# Side-chain variants of a minibinder against a surface-adhesin protein E-like domain

The target was a surface-adhesin protein E-like domain-containing protein from Alphaproteobacteria.

Target sequence: MIKKLIIFFTLFIVFFSNKAFADWEKFGETESATYYINFNETSYDDKYIYYWVLTDYFKEQENSFITSKYFSKKVYKQTDCKRFRTSAMQIILYENKMSEGNILINESYKESSFTTPIFESIGFEELEQICSHIEK

Starting minibinder sequence: VPDDNRPAKRSSPATPRRRRRRARFRRIYRDFLRERGLPLNPAAIGKDPAVLAAFQAEVQRRLAA

This is the structural model for those sequences.
């Protein structure tokens, strides 16, 4: 009886892990990277929507403040859809593609610094996607 | 140029609502560049922090009006 419960619990954990792993949705690309939003980990308060953006670079990137090179980045965003502007709340640099491998940088910011992306930029596409998600 | 301001490779067609928003921002963008004698090029805004800051303020002014 206990062995069957452990097997079911183990299968349950593996199943949910795989679903979370598949939650990145591509919304665009630039010359250097492919960009994803996790629409299943959004939250919304009275004014802002909060979500993760993943940048998956085609080539490894260099950062002048670290000796290790990185291949992907996650940014936790706070977005005001009414004013069409966004703030980065947390930035995480990853050793490997698709937020895998060692975390090389993990910076969080206490105060918001809102910006509106310029027209036809990848940031403009990001805001269009996330704001359309809550508007529909 | 910050990642967020890098040019997107456009791929999918827009909904009517998204198309209207793009038209509004395209007018703001064009007017801003024309008034300042700048080329119609996203890089002209993204390269210069002072121009970028002025663009941020102008967008908020236009949206509040």
């Amino acid at each position: 009886m206990i062995k069957k419960l452990i097997i079911f619990f183990t299968l349950f954990i593996v199943f949910f892990s795989n679903k979370a792993f598949a939650d990145w949705e591509k919304f665009g690309e630039t010359e250097s990277a492919t960009y994803y939003i996790n629409f299943n980990e959004t939250s919304y308060d009275d004014k802002y929507i909060y979500y993760w953006v993943l940048t998956d670079y085609f080539k490894e990137q260099e950062n002048s403040f670290i000796t290790s090179k990185y291949f992907s980045k996650k940014v936790y965003k706070q977005t005001d859809c009414k004013r069409f502007r966004t703030s980065a709340m947390q930035i995480i640099l990853y050793e490997n593609k698709m937020s895998e491998g060692n975390i090389l940088i993990n910076e969080s910011y206490k105060e918001s610094s809102f910006t509106t992306p310029i027209f036809e930029s990848i940031g403009f596409e990001e805001l269009e996607q996330i704001c359309s998600h809550i508007e529909k | 140029v910050p990642d967020d301001n890098r040019p997107a490779k456009r791929s999918s067609p827009a909904t009517p609502r998204r198309r209207r928003r793009r038209a509004r921002f395209r007018r703001i963008y064009r007017d801003f560049l024309r008034e300042r004698g700048l080329p119609l090029n996203p890089a002209a805004i993204g390269k210069d922090p002072a121009v970028l800051a002025a663009f941020q303020a102008e967008v908020q002014r236009r949206l509040a009006a």

All structures and binding effects described here were predicted by computation, and none is an experimental finding.

## 1. Candidate F25I

Carrying F25I, the binder was predicted to interact far more weakly with the target than did the template, the best design so far and here the starting sequence. In the binder's first helix, F25 had rested against target F84, F119 and F124. With isoleucine, the binder could not be placed reliably, so no new contacts could be read. The smaller, branched side chain probably could not replace a flat ring in this aromatic cluster, and F25 was retained.

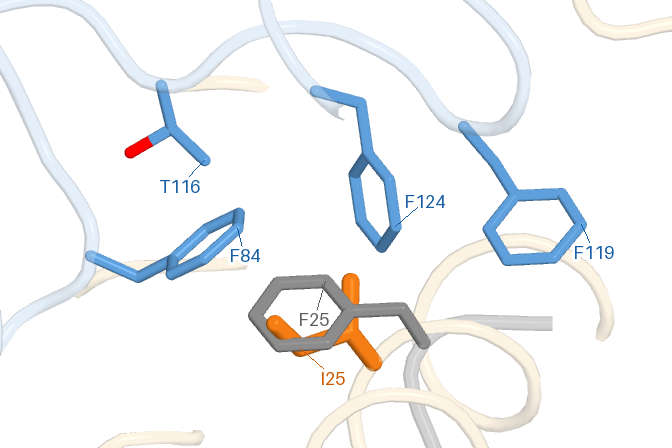
F25I is shown with the old side chain in gray, the new one in orange, and target F84, T116, F119 and F124 in blue. In every panel, a dashed line is a polar contact in that particular model; some don't hold up in repeat predictions, and the text doesn't count them.

## 2. Candidate Y29F

Placed in the template, Y29F seemed inconsequential for predicted binding. Binder Y29, one helical turn beyond F25, had touched target F119, and phenylalanine kept that contact while also reaching target I118. The hydroxyl group apparently contributed little, and the template was unchanged.

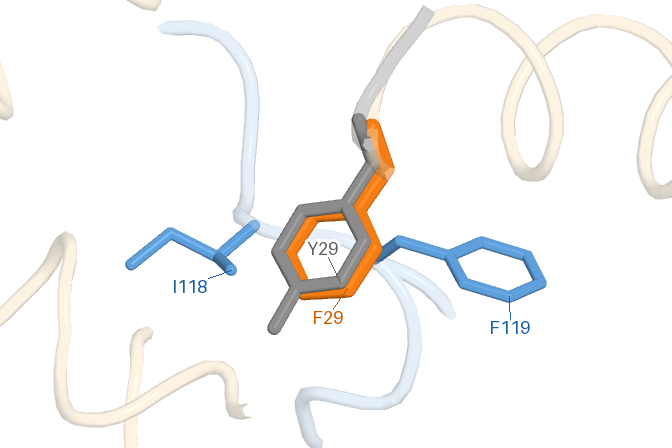
Y29F is shown beside target I118 and F119.

## 3. Candidate Y29I

When Y29I was made, predicted binding went down. Isoleucine still met target F119, and binder R21 gained a salt bridge to target E128, so the contacts did not explain the decline. The mutation was set aside.

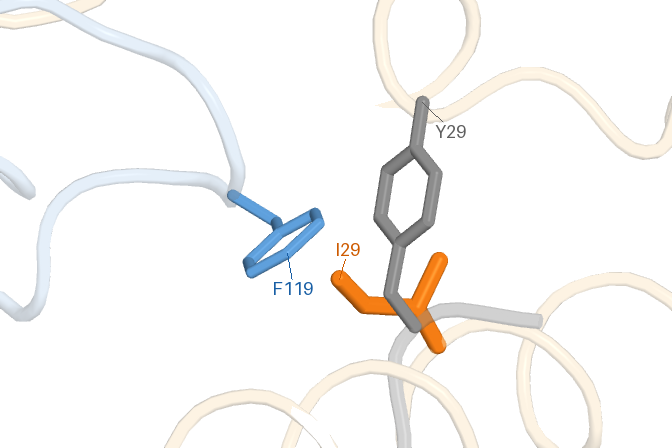
Y29I is shown with target F119.

## 4. Candidate R18Q

With R18Q, the binder formed a stronger modelled interaction than the template did. In the first helix, R18 had made a salt bridge with target E125. Glutamine instead lay against target E128 and hydrogen-bonded to its backbone and to target S132, while binder F25 gained contact with target T116. The shorter, neutral amide may have fitted this target helix better than a long, flexible arginine. This candidate became the template.

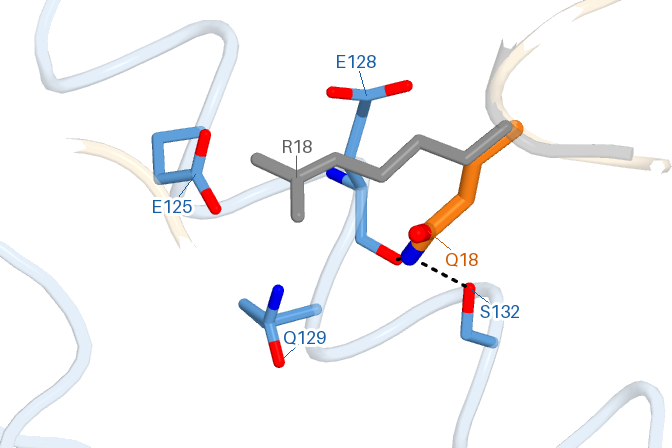
R18Q is shown among target E125, E128, Q129 and S132.

## 5. Candidate A8H

A8H appeared unfavorable to computed binding. In the binder's N-terminal loop, A8 had touched target I122 and shared a backbone hydrogen bond with target E120. Histidine preserved both and added contacts with target G28, S121 and E125. One possible reading is that the larger, polar ring cost more in crowding or lost hydration than those contacts repaid. Alanine stayed.

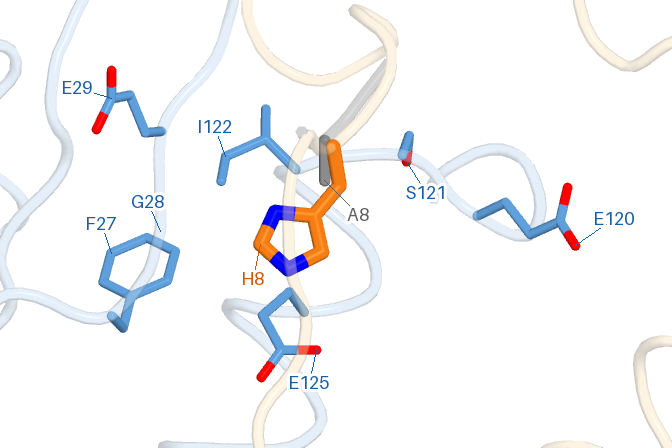
A8H is shown with nearby target residues, including G28, E120, S121, I122 and E125.

## 6. Candidate R21M

On making R21M, predicted binding stayed about where it was. Binder R21, in the first helix, had leaned on target F84 and paired with target E135. Methionine found no lasting partner, and binder R6 lost contact with target T30. The arginine's interactions thus looked dispensable, but removing them brought no advantage and the template stood.

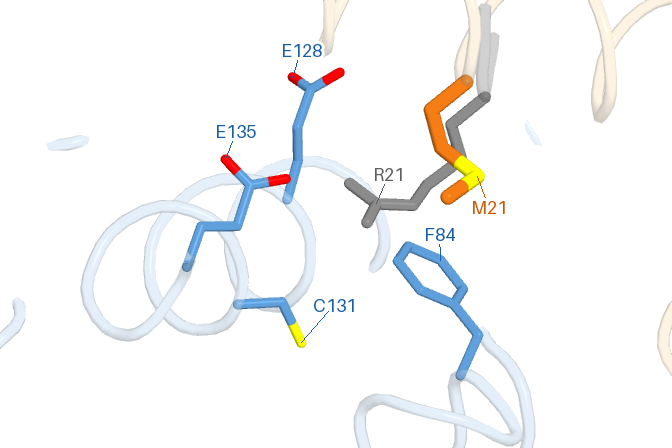
R21M is shown near target F84, E128, C131 and E135.

## 7. Candidate P7I

The binder bearing P7I roughly matched the template in predicted binding. Both proline and isoleucine at this loop position only grazed the target, around E29, T30 and E120 to I122. Elsewhere, binder S12 gained hydrogen bonds to target E125 and Q129, and binder P42 met target E120, without evident benefit. The mutation was not kept.

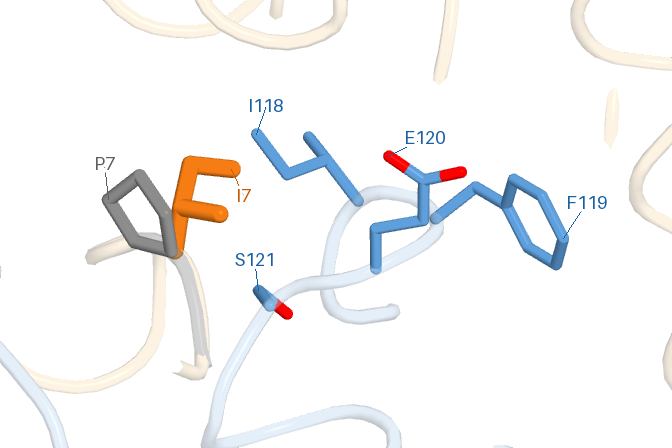
P7I is shown alongside target I118, F119, E120 and S121.

## 8. Candidate F55Y

Introduced into the template, F55Y seemed favorable to modelled binding. In the binder's third helix, F55 had rested on target I118. Tyrosine preserved this contact and added a hydrogen bond to the backbone of target F119, plausibly the source of the gain, since its hydroxyl supplied a polar anchor without sacrificing the ring.

Other contacts shifted too. Binder Y29 reached target I118 and binder Q60 reached target R85, whereas binder N5 lost its hydrogen bond to target I118, and binder F25 and Q56 sat less closely against target T116. F55Y joined R18Q in the template.

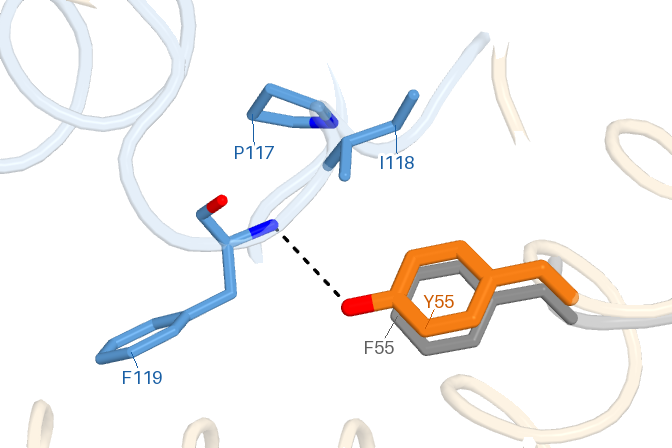
F55Y is shown next to target P117, I118 and F119.

## 9. Candidate Y29T

Once Y29T was made, predicted binding rose. Binder Y29 had by now been touching target I118 and F119, and threonine touched only F119. Binder R21 gained contact with target F124 and binder D3 with target Y57, while binder R22 lost its salt bridge to target E125. A small, polar residue may have let the surrounding interface settle better, though the contacts gave no clear cause. The template now carried R18Q+Y29T+F55Y.

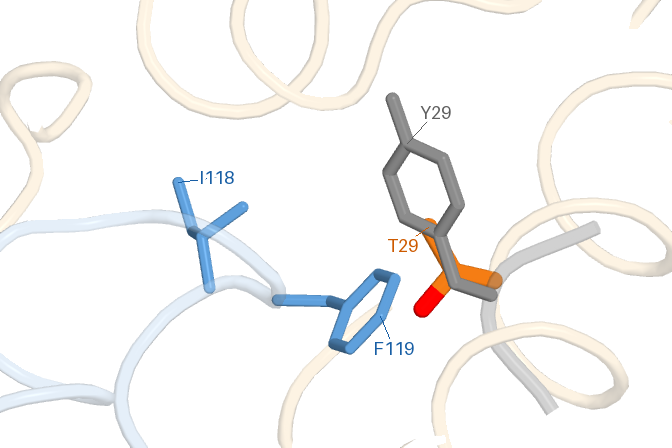
Y29T is shown beside target I118 and F119.

## 10. Candidate Q56N

Carrying Q56N, the binder had a computed interaction comparable to the template's. At this third-helix position, glutamine and asparagine each touched target T115 and hydrogen-bonded to the backbone of target T116. Binder N5 also recovered its bond to the backbone of target I118. Either amide apparently served, and Q56 remained.

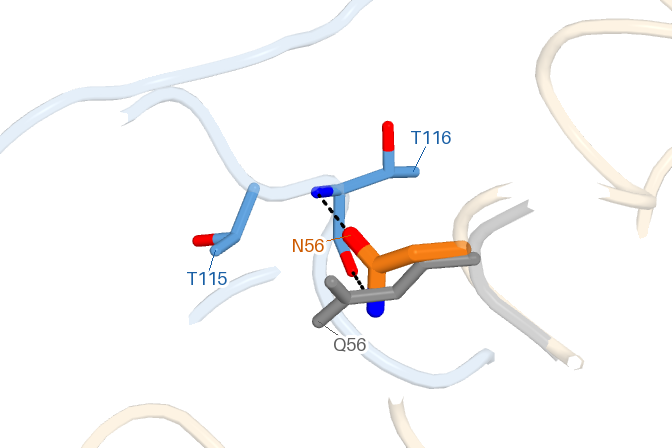
Q56N is shown with target T115 and T116.

## 11. Candidate R17E

R17E appeared to matter little for predicted binding. Binder R17, in the first helix, had formed a salt bridge with target E135. Glutamate put a like charge beside that residue, and binder R21 lost its own bridge to it. Tolerance of this reversal suggested that pairing with E135, near the target's C-terminus, was worth little, perhaps because water screened the charges. The template kept R17.

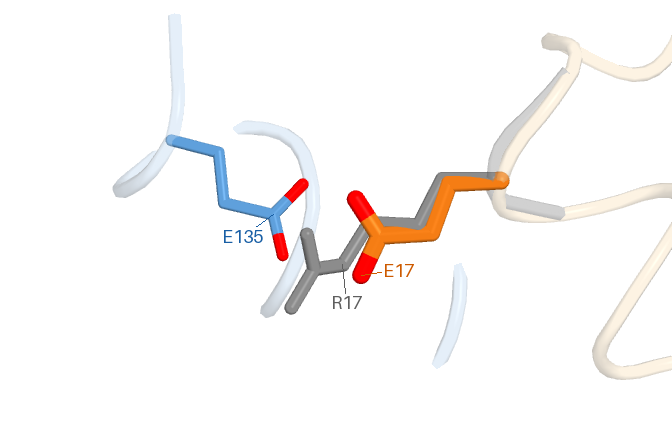
R17E is shown near target E135.

## 12. Candidate T29I

With T29I in place, modelled binding fell. Both side chains touched target F119, but binder Y55 moved its hydrogen bond from the backbone of target F119 to that of P117. Binder R22 and Q60 lost contact with target F124 and R85, respectively, although binder N5 and Q56 regained contacts.

Isoleucine had now fared worse than both tyrosine and threonine here, so size alone was no explanation. Its combination of branching and bulk may have disturbed neighboring residues. T29 was retained.

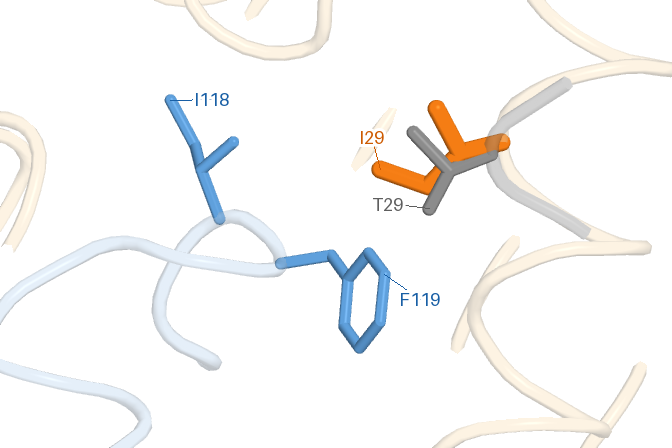
T29I is shown alongside target I118 and F119.

## 13. Candidate D3I

The binder with D3I was predicted to hold the target about as well as the template did. In the N-terminal loop, D3 had hydrogen-bonded to target Y57 and paired with target K73. Isoleucine lay instead against target T86, P117 and G123, and binder V1 met target A88 and Y109. Binder D4 lost its bonds to target K77 and S121, but gained one to target Y35 and escaped the like charge of target E126. The loop seemed to have traded one arrangement for an equivalent one, and D3 stayed.

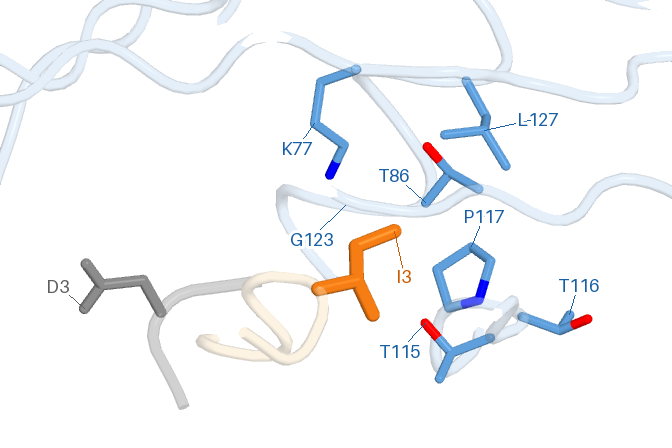
D3I is shown with the old binder overlaid on the new pose, among target residues including K77, T86, P117 and G123.

## 14. Candidate L63D

Set into the template, L63D seemed neutral for computed binding. Near the end of the binder's third helix, L63 had only brushed target R83. Aspartate formed a salt bridge with it, but binder Q60 lost its hydrogen bonds to target T116 and the R83 backbone. Gain and loss may have cancelled, and the mutation was not adopted.

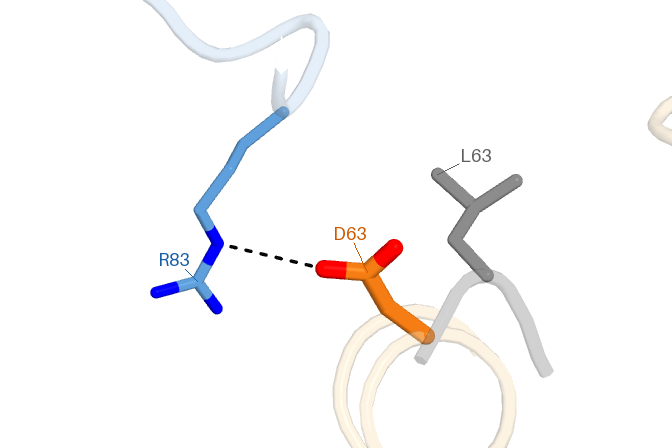
L63D is shown next to target R83.

## 15. Candidate Q18Y

When Q18Y was introduced, predicted binding dropped. Binder Q18 had hydrogen-bonded to target S132 and the E128 backbone. Tyrosine still touched E128 but bonded farther along, to target E135 and the backbones of C131 and S132. Binder R22 regained its salt bridge to target E125, while binder S12, R17 and R21 lost contacts with target E125, E135 and F124, respectively. Like arginine, tyrosine may have been too long for this site, and Q18 was kept.

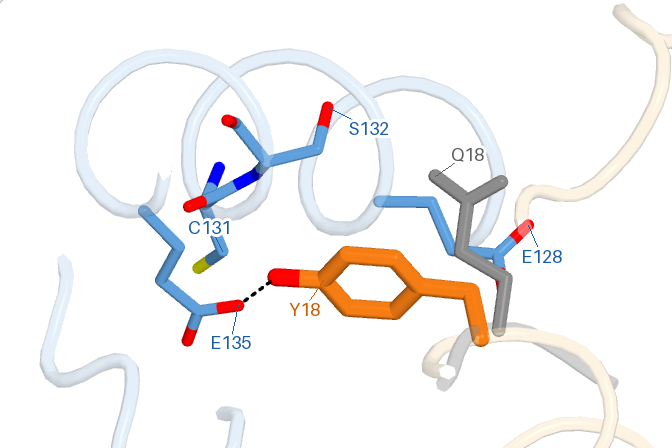
Q18Y is shown among target E128, C131, S132 and E135.

## 16. Candidate S11R

Bearing S11R, the binder formed a predicted interaction on a par with the template's. Binder S11, in the N-terminal loop, had scarcely reached target E125, whereas arginine lay against target E120 and formed a salt bridge. That pairing may only have repaid the cost of ordering a flexible side chain. The template was unchanged.

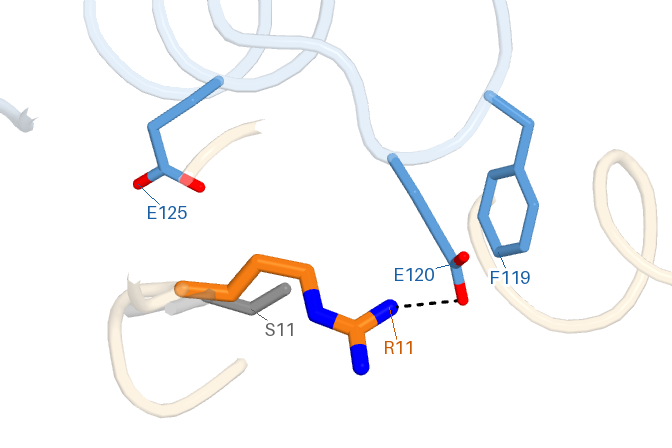
S11R is shown near target F119, E120 and E125.

## What the predictions favored

The best design overall carried R18Q+Y29T+F55Y and was predicted to bind far better than the starting sequence, with a confidently modelled interface.

Final sequence: VPDDNRPAKRSSPATPRQRRRRARFRRITRDFLRERGLPLNPAAIGKDPAVLAAYQAEVQRRLAA

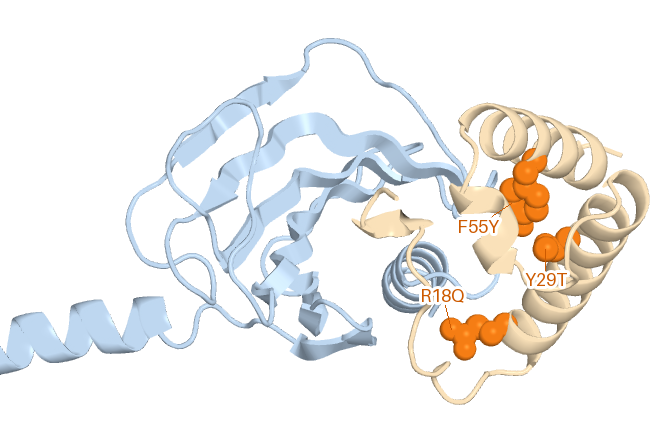
The whole final complex is shown with the target in pale blue, the binder in pale orange, and the side chains of R18Q+Y29T+F55Y as orange spheres.

The predictions favored a binder that covered the hydrophobic patch formed by target F84, I118, F119 and F124. An aromatic ring at binder position 25 appeared central, and tyrosine at 55 combined contact with target I118 and a hydrogen bond to the target backbone. Beside this core, the preferred binder residues were modest in size and polar: threonine at 29, against target F119, and glutamine at 18, bonding to target E128 and S132. The binder's N-terminal loop attached partly through backbone hydrogen bonds and did better with a small alanine at position 8, while either amide served at 56.

Changes that added or removed salt bridges at binder positions 3, 11, 17, 21 and 63 made little difference to predicted binding, and extra contacts alone were a poor guide. The choices to avoid, according to the predictions, were histidine at 8, a long arginine or tyrosine at 18, isoleucine at 29 and, above all, isoleucine in place of the ring at 25.